A nanobody on the helices of a Hymenobacter roadblock/LC7 protein

The most distinctive residue of this site is an arginine near the end of the target's last helix. In the starting model, the nanobody's third loop hydrogen-bonds to it through backbone atoms, while one of the nanobody's own arginines sits close by, positive beside positive. The target is a roadblock/LC7 domain-containing protein from Hymenobacter.

Target sequence: MSAATSQPEKVIQLIKAELPGLRVVAAIDVASGKCLASYCRPRAPAAEWVAEHHATTVRQQQLALQAWPGRPEQLTDMLIPMRRHLHLLRVARKGEWFVYLAVKADELSLALAREVLRMAMKRAGC
Starting nanobody sequence: DVQLVESGGGLVQPGGSLRLSCAASESLFRLGSMAWYRQGPGEQRELVAVILIDGTAIYADSVKGRFTISRDNAKNMVYLLMSNLRPEDTAVYYCNRFLYGPWGQGTQVTVSS

Computed backbone of the complex, before any changes:
Amino acid sequence: MSAATSQPEKVIQLIKAELPGLRVVAAIDVASGKCLASYCRPRAPAAEWVAEHHATTVRQQQLALQAWPGRPEQLTDMLIPMRRHLHLLRVARKGEWFVYLAVKADELSLALAREVLRMAMKRAGC
Amino acid sequence: DVQLVESGGGLVQPGGSLRLSCAASESLFRLGSMAWYRQGPGEQRELVAVILIDGTAIYADSVKGRFTISRDNAKNMVYLLMSNLRPEDTAVYYCNRFLYGPWGQGTQVTVSS
């Protein structure tokens, strides 16, 4: 194993190992929208194709939170359940990148998907 | 030095109940979330339930309301109480520390009339 295994790569590998049926997972830089690490199964959409759209969503939500009255809060998760799919993302502690994943809604509950993502990032130190 | 043993599987009729047990080494169990997984015939392993060290339980939608995960930290045991079993619950059930390997042998649960 190279000493160059990054936090994004560690998270992707942990999630992939836990969810072998997972089709898409990506670590994405918030500012640039560049994909830092990803895994896609065959015939799944390439994470790079949608990464900028997800980064834009995160940036807009972070801006909205800056306008919220009261004590500052940081975005942690966005959970986007749909009829057939579940999309979710979690922002790394420093807010500079996030992990996005997509699963079919009948393959993994929202609560389990959220916990997989949370713990994988915690174990990778982010 | 990692050991875990699943037990309690068997043949049961639809609507029946079973209680699965997992004995884990202290080093695997200590300070960690534990989970049950299952793998049906020709299918990939799926996560069924997670129990955090503080006892908080999280379930797959397909088993919520029917299955209960619990833990006994003094004995390093994790349990899965399965009620109202259905034929689609037929699988080999595995216990492990959440987000960790390696895997044990599992215990077979078969639900058929």

Numbers run straight along each chain, not by an antibody scheme. That target arginine is Arg123. Around it lie the greasy side chains Leu14, Ala17, Leu112, Val116, Met119 and Ala120, with charged Glu18, Glu115 and Arg118 among them. In the starting nanobody, Phe98 and Leu99 of CDR3 cover much of this surface, Ile58 of CDR2 rests on Ala111, Leu112 and Glu115, and framework Tyr37 hydrogen-bonds to Glu18.

Structures and outcomes alike are computed, not measured: each effect comes from comparing how a structure prediction model rated the interfaces. Each design below changes the incumbent, the best version so far.

The first design carried S33D. Ser33, in the binder's CDR1, made only slight contact with target Met119. The predicted change in the binder's hold on the target was toward a looser one, so the starting sequence remained the incumbent. The new side chain had no reliable modelled position. An acid here may be repelled by target Glu115, though Arg118 nearby could pull the other way.

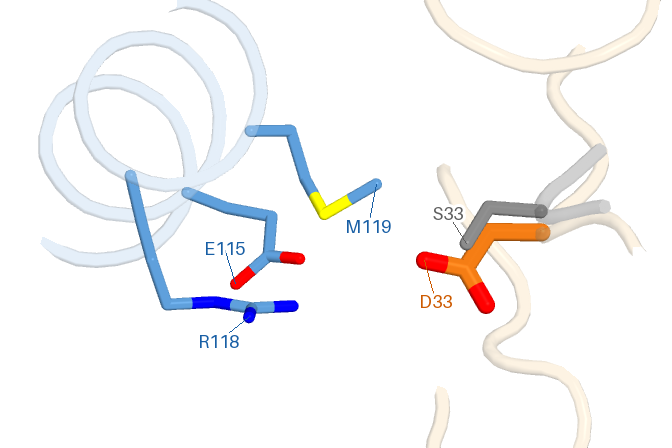
S33D in close-up, with the old side chain gray, the new one orange, and target residues Glu115, Arg118 and Met119 blue. These views use one predicted model apiece and draw its polar contacts as dashes; the text goes by what most predictions agree on, which may be fewer bonds.

Next came Y100W, in CDR3. Tyr100 only grazed target Arg123. Under Y100W, predicted binding was worse, and the incumbent stood. Trp100 could not be placed with confidence; its extra bulk may be hard to fit in this part of the loop.

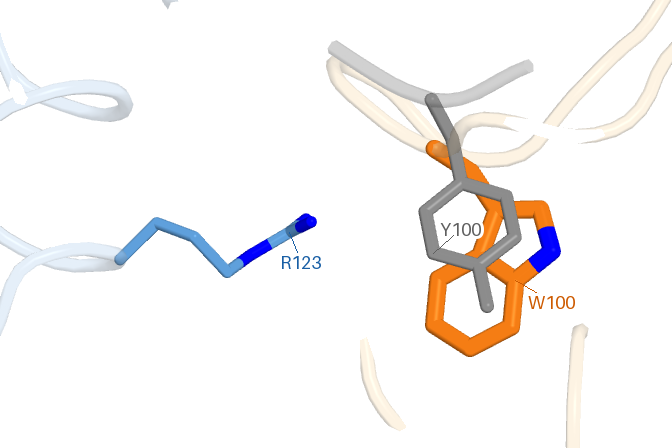
Y100W in close-up, with target Arg123.

R97Y changed the binder arginine that sits near target Arg123. Carrying it, the binder was predicted to be impaired relative to the incumbent, which was kept. No dependable contacts were modelled for Tyr97. Removing a positive charge from beside another might have been expected to help, so the contacts do not explain this result.

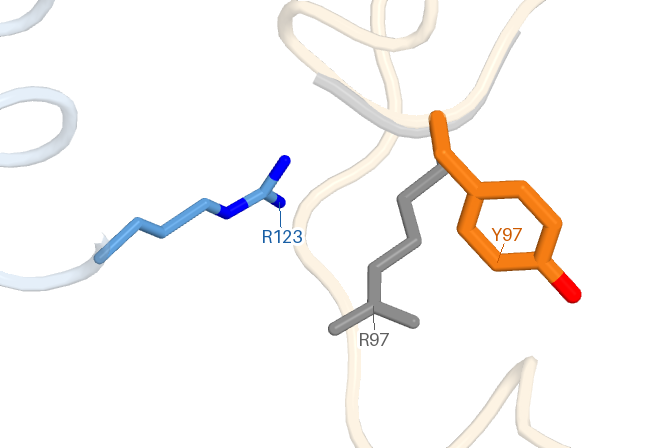
R97Y laid onto the earlier design's pose, with target Arg123.

Y59L + L99I altered two loops at once. Tyr59, in CDR2, hydrogen-bonded through its backbone to target Ser109; Leu99, in CDR3, packed on Glu18, Met119 and Ala120, and its backbone bonded to Arg123. The expected effect on affinity was detrimental, and the pair was dropped. Neither new residue had a trustworthy position, and the design cannot say which substitution did the harm.

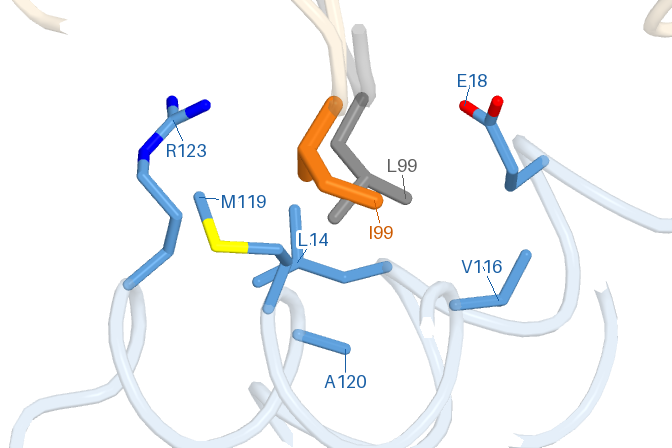
The L99I part of the double substitution, with target Leu14, Glu18, Val116, Met119, Ala120 and Arg123.

Y59W tested the CDR2 position alone, where Tyr59's listed contact was that backbone hydrogen bond to Ser109. The call was that predicted binding went down, so Tyr59 stayed. The model left Trp59 without a clear placement. A larger ring may be awkward to accommodate here.

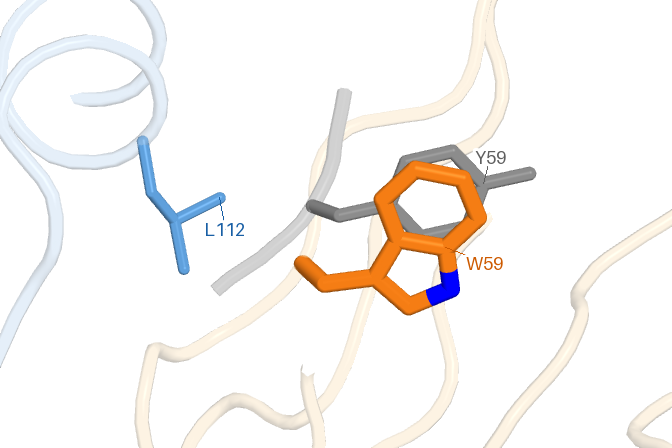
Y59W in close-up, with target Leu112.

Y100H returned to the CDR3 tyrosine that brushed Arg123. This time the hold on the target was predicted to be tighter, and Y100H became part of the incumbent. His100 still made only slight contact with Arg123, so the contacts do not account for the gain. A smaller, more polar ring may simply suit the spot better.

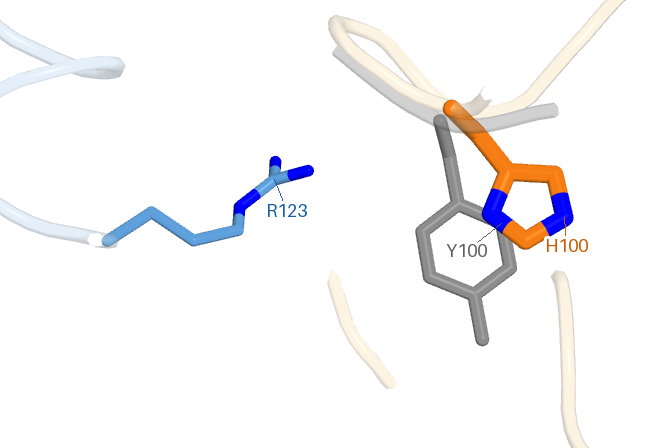
Y100H in close-up, with target Arg123.

V50F + Y59S changed two CDR2 residues: Val50, which lightly touched target Leu112, and Tyr59, with its backbone bond to Ser109. Under this pair, predicted binding was far worse, and the incumbent was unchanged. Neither new side chain was placed reliably. Phe50 adds bulk and Ser59 removes it, but their effects cannot be separated.

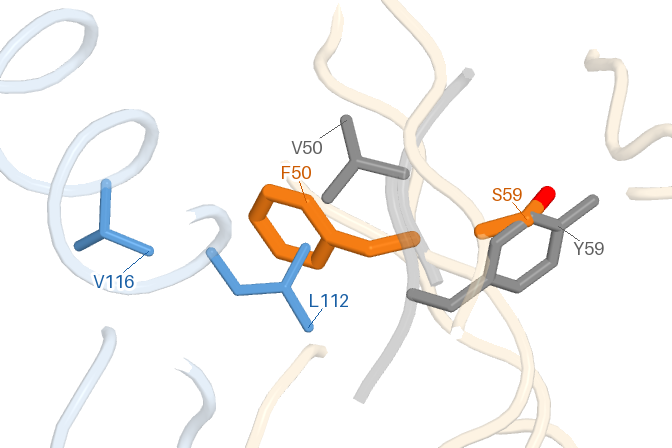
V50F + Y59S in close-up, with target Leu112 and Val116.

L99G stripped the side chain from the residue that packed on Glu18, Met119 and Ala120 and bonded through its backbone to Arg123. The binder was predicted to be severely impaired relative to the incumbent, which carried on. No firm contacts were modelled for Gly99. Glycine has no side chain to cover a greasy surface, which probably explains much of the loss.

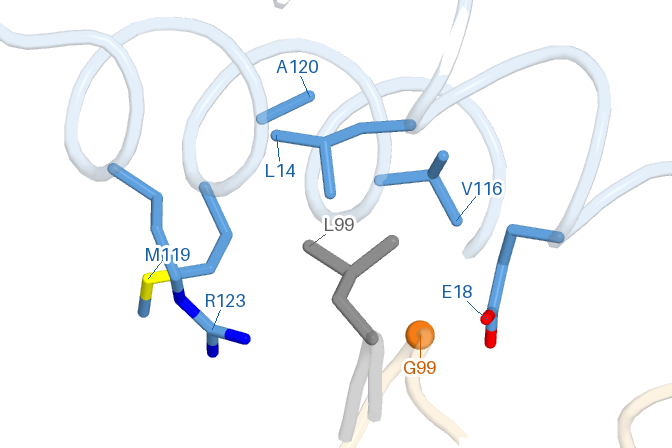
L99G laid onto the earlier design's pose, with target Leu14, Glu18, Val116, Met119, Ala120 and Arg123.

R97Q replaced the arginine beside target Arg123 with a neutral but still polar residue. The expected effect on affinity was strongly detrimental, and Arg97 was retained. Gln97 had no settled position in the model. As with Tyr97, the listed contact, two like charges close together, gives no reason for so large a drop.

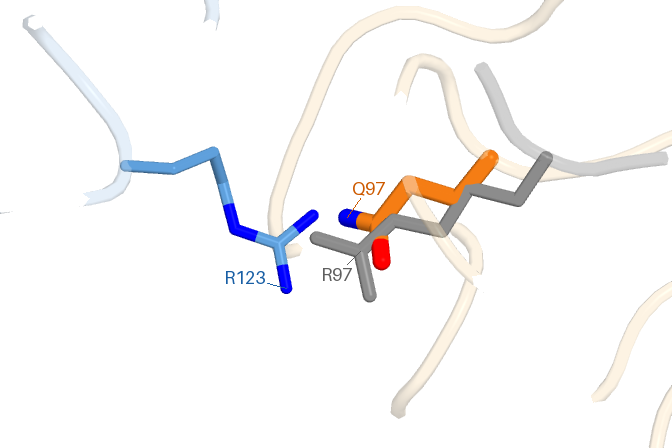
R97Q in close-up, with target Arg123.

L52I made a small change in CDR2, where Leu52 just reached target Glu115. The call was predicted binding sharply down, and the substitution was discarded. Ile52 was not confidently placed. Both residues are greasy and similar in size, so neither the contacts nor simple chemistry explains the scale of the loss.

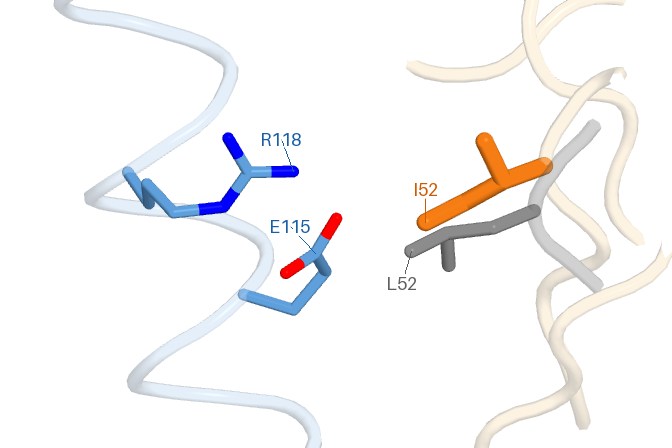
L52I in close-up, with target Glu115 and Arg118.

L99I was then tried alone, in the incumbent carrying His100. Leu99 packed on Glu18, Met119 and Ala120, with its backbone bonded to Arg123. The hold on the target was predicted to be tighter, and Ile99 was carried forward. It kept the backbone bond and packed on Leu14, Glu18, Val116, Met119 and Arg123, giving up Ala120. Reaching more of the greasy surface is a likely reason.

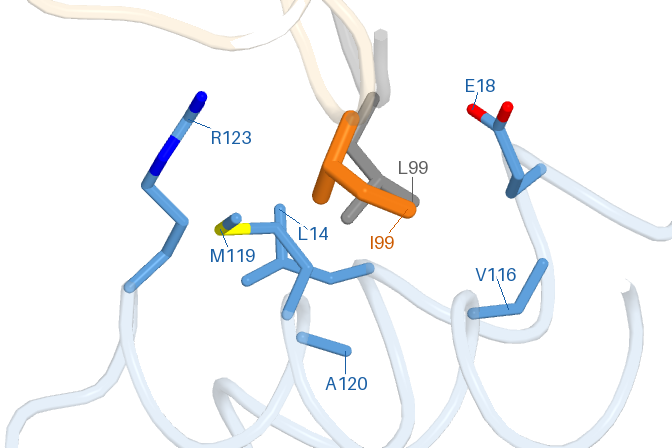
L99I in close-up, with target Leu14, Glu18, Val116, Met119, Ala120 and Arg123.

I99N put a polar amide where Ile99 had just made those contacts. Under I99N, predicted binding was far worse, and Ile99 stayed. No reliable contacts replaced the old ones. A polar side chain probably pays a cost when set against Leu14, Val116 and Met119.

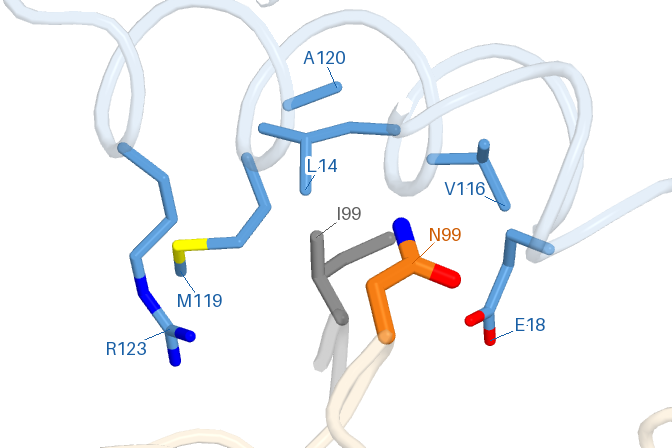
I99N laid onto the earlier design's pose, with target Leu14, Glu18, Val116, Met119, Ala120 and Arg123.

F98Y added a single hydroxyl to the neighboring CDR3 residue. Phe98 packed on Glu115, Val116 and Met119, and its backbone bonded to Arg123. Carrying F98Y, the binder was predicted to be greatly impaired relative to the incumbent, so Phe98 remained. Tyr98 had no dependable placement. The likeliest problem is a polar group brought to a mostly greasy contact.

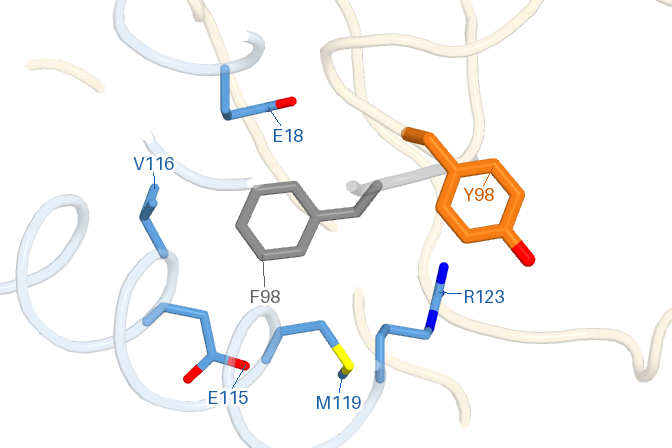
F98Y laid onto the earlier design's pose, with target Glu18, Glu115, Val116, Met119 and Arg123.

S33D + L52R placed opposite charges on two neighboring loops. Ser33 had only grazed Met119, and Leu52 only Glu115. The expected effect on affinity was beneficial, and both substitutions joined the incumbent. Asp33 formed a salt bridge with target Arg118 and packed on Met119, while Arg52 formed one with Glu115. Each also sat near a like charge, but the two salt bridges plausibly outweigh that. S33D alone had been predicted to hurt, in an earlier background; L52R was not tested alone.

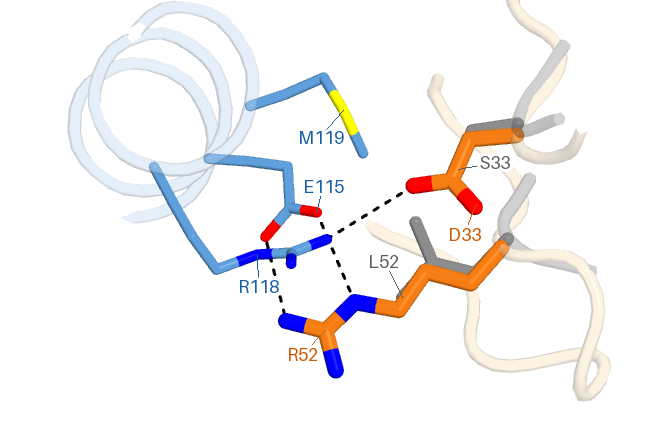
S33D + L52R in close-up, with target Glu115, Arg118 and Met119.

I99M + H100Y changed adjacent CDR3 residues. Ile99 packed on Leu14, Glu18, Val116 and Met119; His100 lightly touched Leu14 and Arg123. The call was that predicted binding stayed about flat, and the incumbent was kept. Met99 added packing on Ala120 and a backbone bond to Arg123, and Tyr100 packed on Arg123. Elsewhere, Val50 lost its packing on Leu112 and Arg97 its contact with Arg123, so gains and losses may have cancelled.

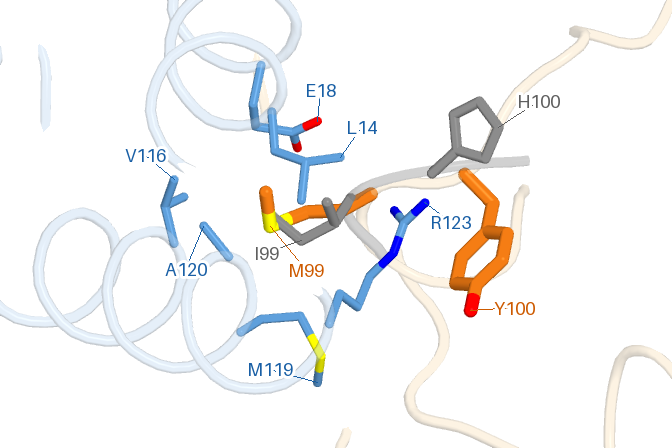
I99M + H100Y in close-up, with target Leu14, Glu18, Val116, Met119, Ala120 and Arg123.

R97F swapped the arginine, which now packed on target Arg123 as well as lying near its charge, for an aromatic ring. The hold on the target was predicted to be looser, and Arg97 stayed. Phe97 still packed on Arg123, so that contact alone was evidently not enough. What the arginine contributes is not visible in the contacts.

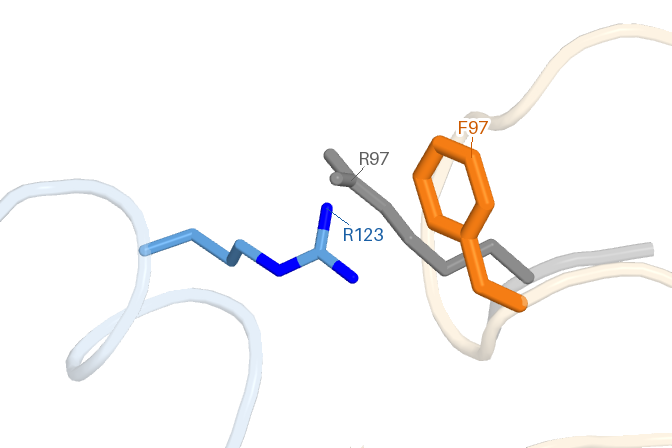
R97F in close-up, with target Arg123.

F98L trimmed the aromatic ring that packed on Glu18, Glu115, Val116 and Met119, beside a backbone bond to Arg123. Under F98L, predicted binding was better, and Leu98 entered the incumbent. It kept everything but the packing on Glu18. Nearby, Ile99 gained a backbone bond to Glu18 and packing on Ala120, and the His100 side chain bonded to the backbone of Ala17; binder Asp61 lost its packing on Ser109. A smaller greasy side chain may let the loop settle closer.

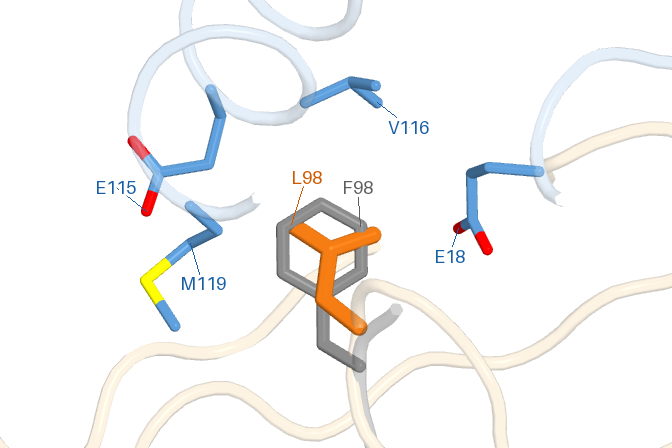
F98L in close-up, with target Glu18, Glu115, Val116 and Met119.

I99T tested a smaller, partly polar residue where Ile99 packed on Leu14, Glu18, Val116, Met119 and Ala120 and made backbone bonds to Glu18 and Arg123. The binder was predicted to be impaired relative to the incumbent, which was retained. Thr99 kept both backbone bonds and added a side-chain bond to Arg123, but of the packing only Ala120 remained. His100 also lost its bond to Ala17. The lost greasy contact probably cost more than the new bond returned.

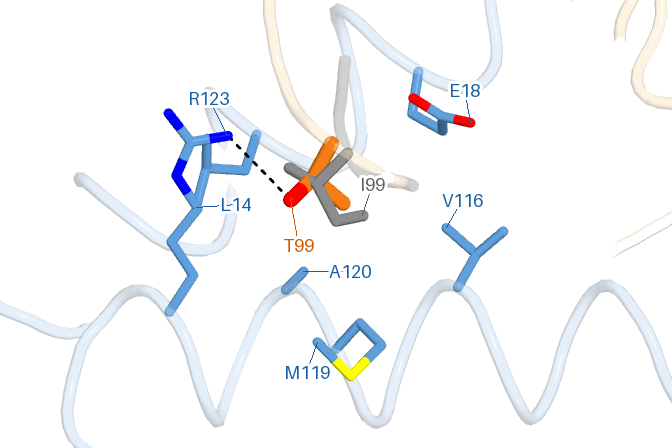
I99T in close-up, with target Leu14, Glu18, Val116, Met119, Ala120 and Arg123.

Y59I went back to the CDR2 tyrosine with the backbone bond to Ser109. Essentially no effect on affinity was expected, and Tyr59 was kept. Ile59 lay only loosely against Ser109 and Leu112, and the backbone bond was no longer seen. That bond may therefore contribute little.

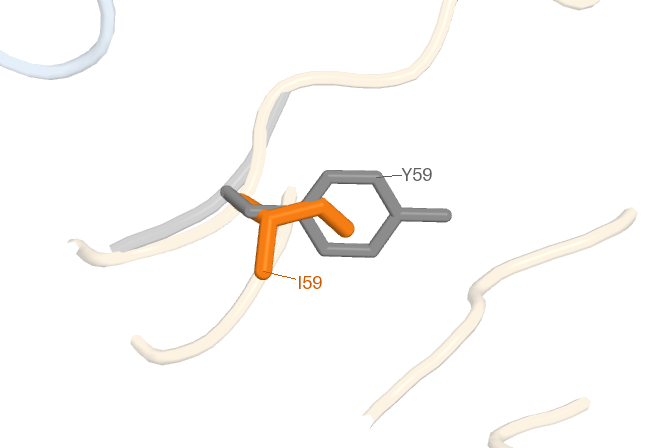
Y59I in close-up, with no target residue close enough to be drawn.

The overall best is thus the design that brought in F98L. It differs from the start by S33D, L52R, F98L, L99I and Y100H, and its predicted binding is far better than that of the starting nanobody.

Best nanobody sequence: DVQLVESGGGLVQPGGSLRLSCAASESLFRLGDMAWYRQGPGEQRELVAVIRIDGTAIYADSVKGRFTISRDNAKNMVYLLMSNLRPEDTAVYYCNRLIHGPWGQGTQVTVSS

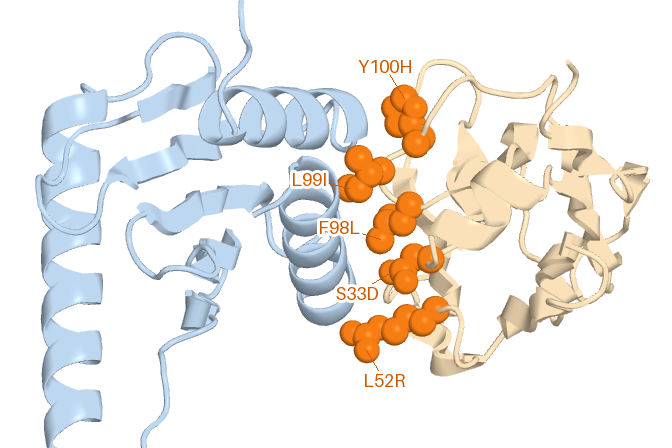
The whole final complex, with the target pale blue, the binder pale orange, and the side chains that differ from the start shown as orange spheres.

What does this target want from a binder? The predictions favor a greasy CDR3 tip against the last helix. Position 99 needs a nonpolar side chain that reaches Leu14, Val116 and Met119: isoleucine did best, while glycine, asparagine and threonine all lost ground. Methionine held level, though only alongside H100Y. Position 98 favors leucine over phenylalanine, and tyrosine's hydroxyl should be avoided. At position 100, histidine improved on tyrosine and tryptophan did not.

For the charged pair Glu115 and Arg118, the predictions favor Arg52 and Asp33 together; the aspartate alone is a risk, and the arginine alone is untested. Keep Arg97, since tyrosine, glutamine and phenylalanine all fell short there, even though the reason is unclear. Position 59 tolerates isoleucine but not tryptophan, and the evidence against leucine and serine is clouded by the substitutions made with them. Above all, avoid spending greasy contact around Val116 and Met119 to gain a polar group.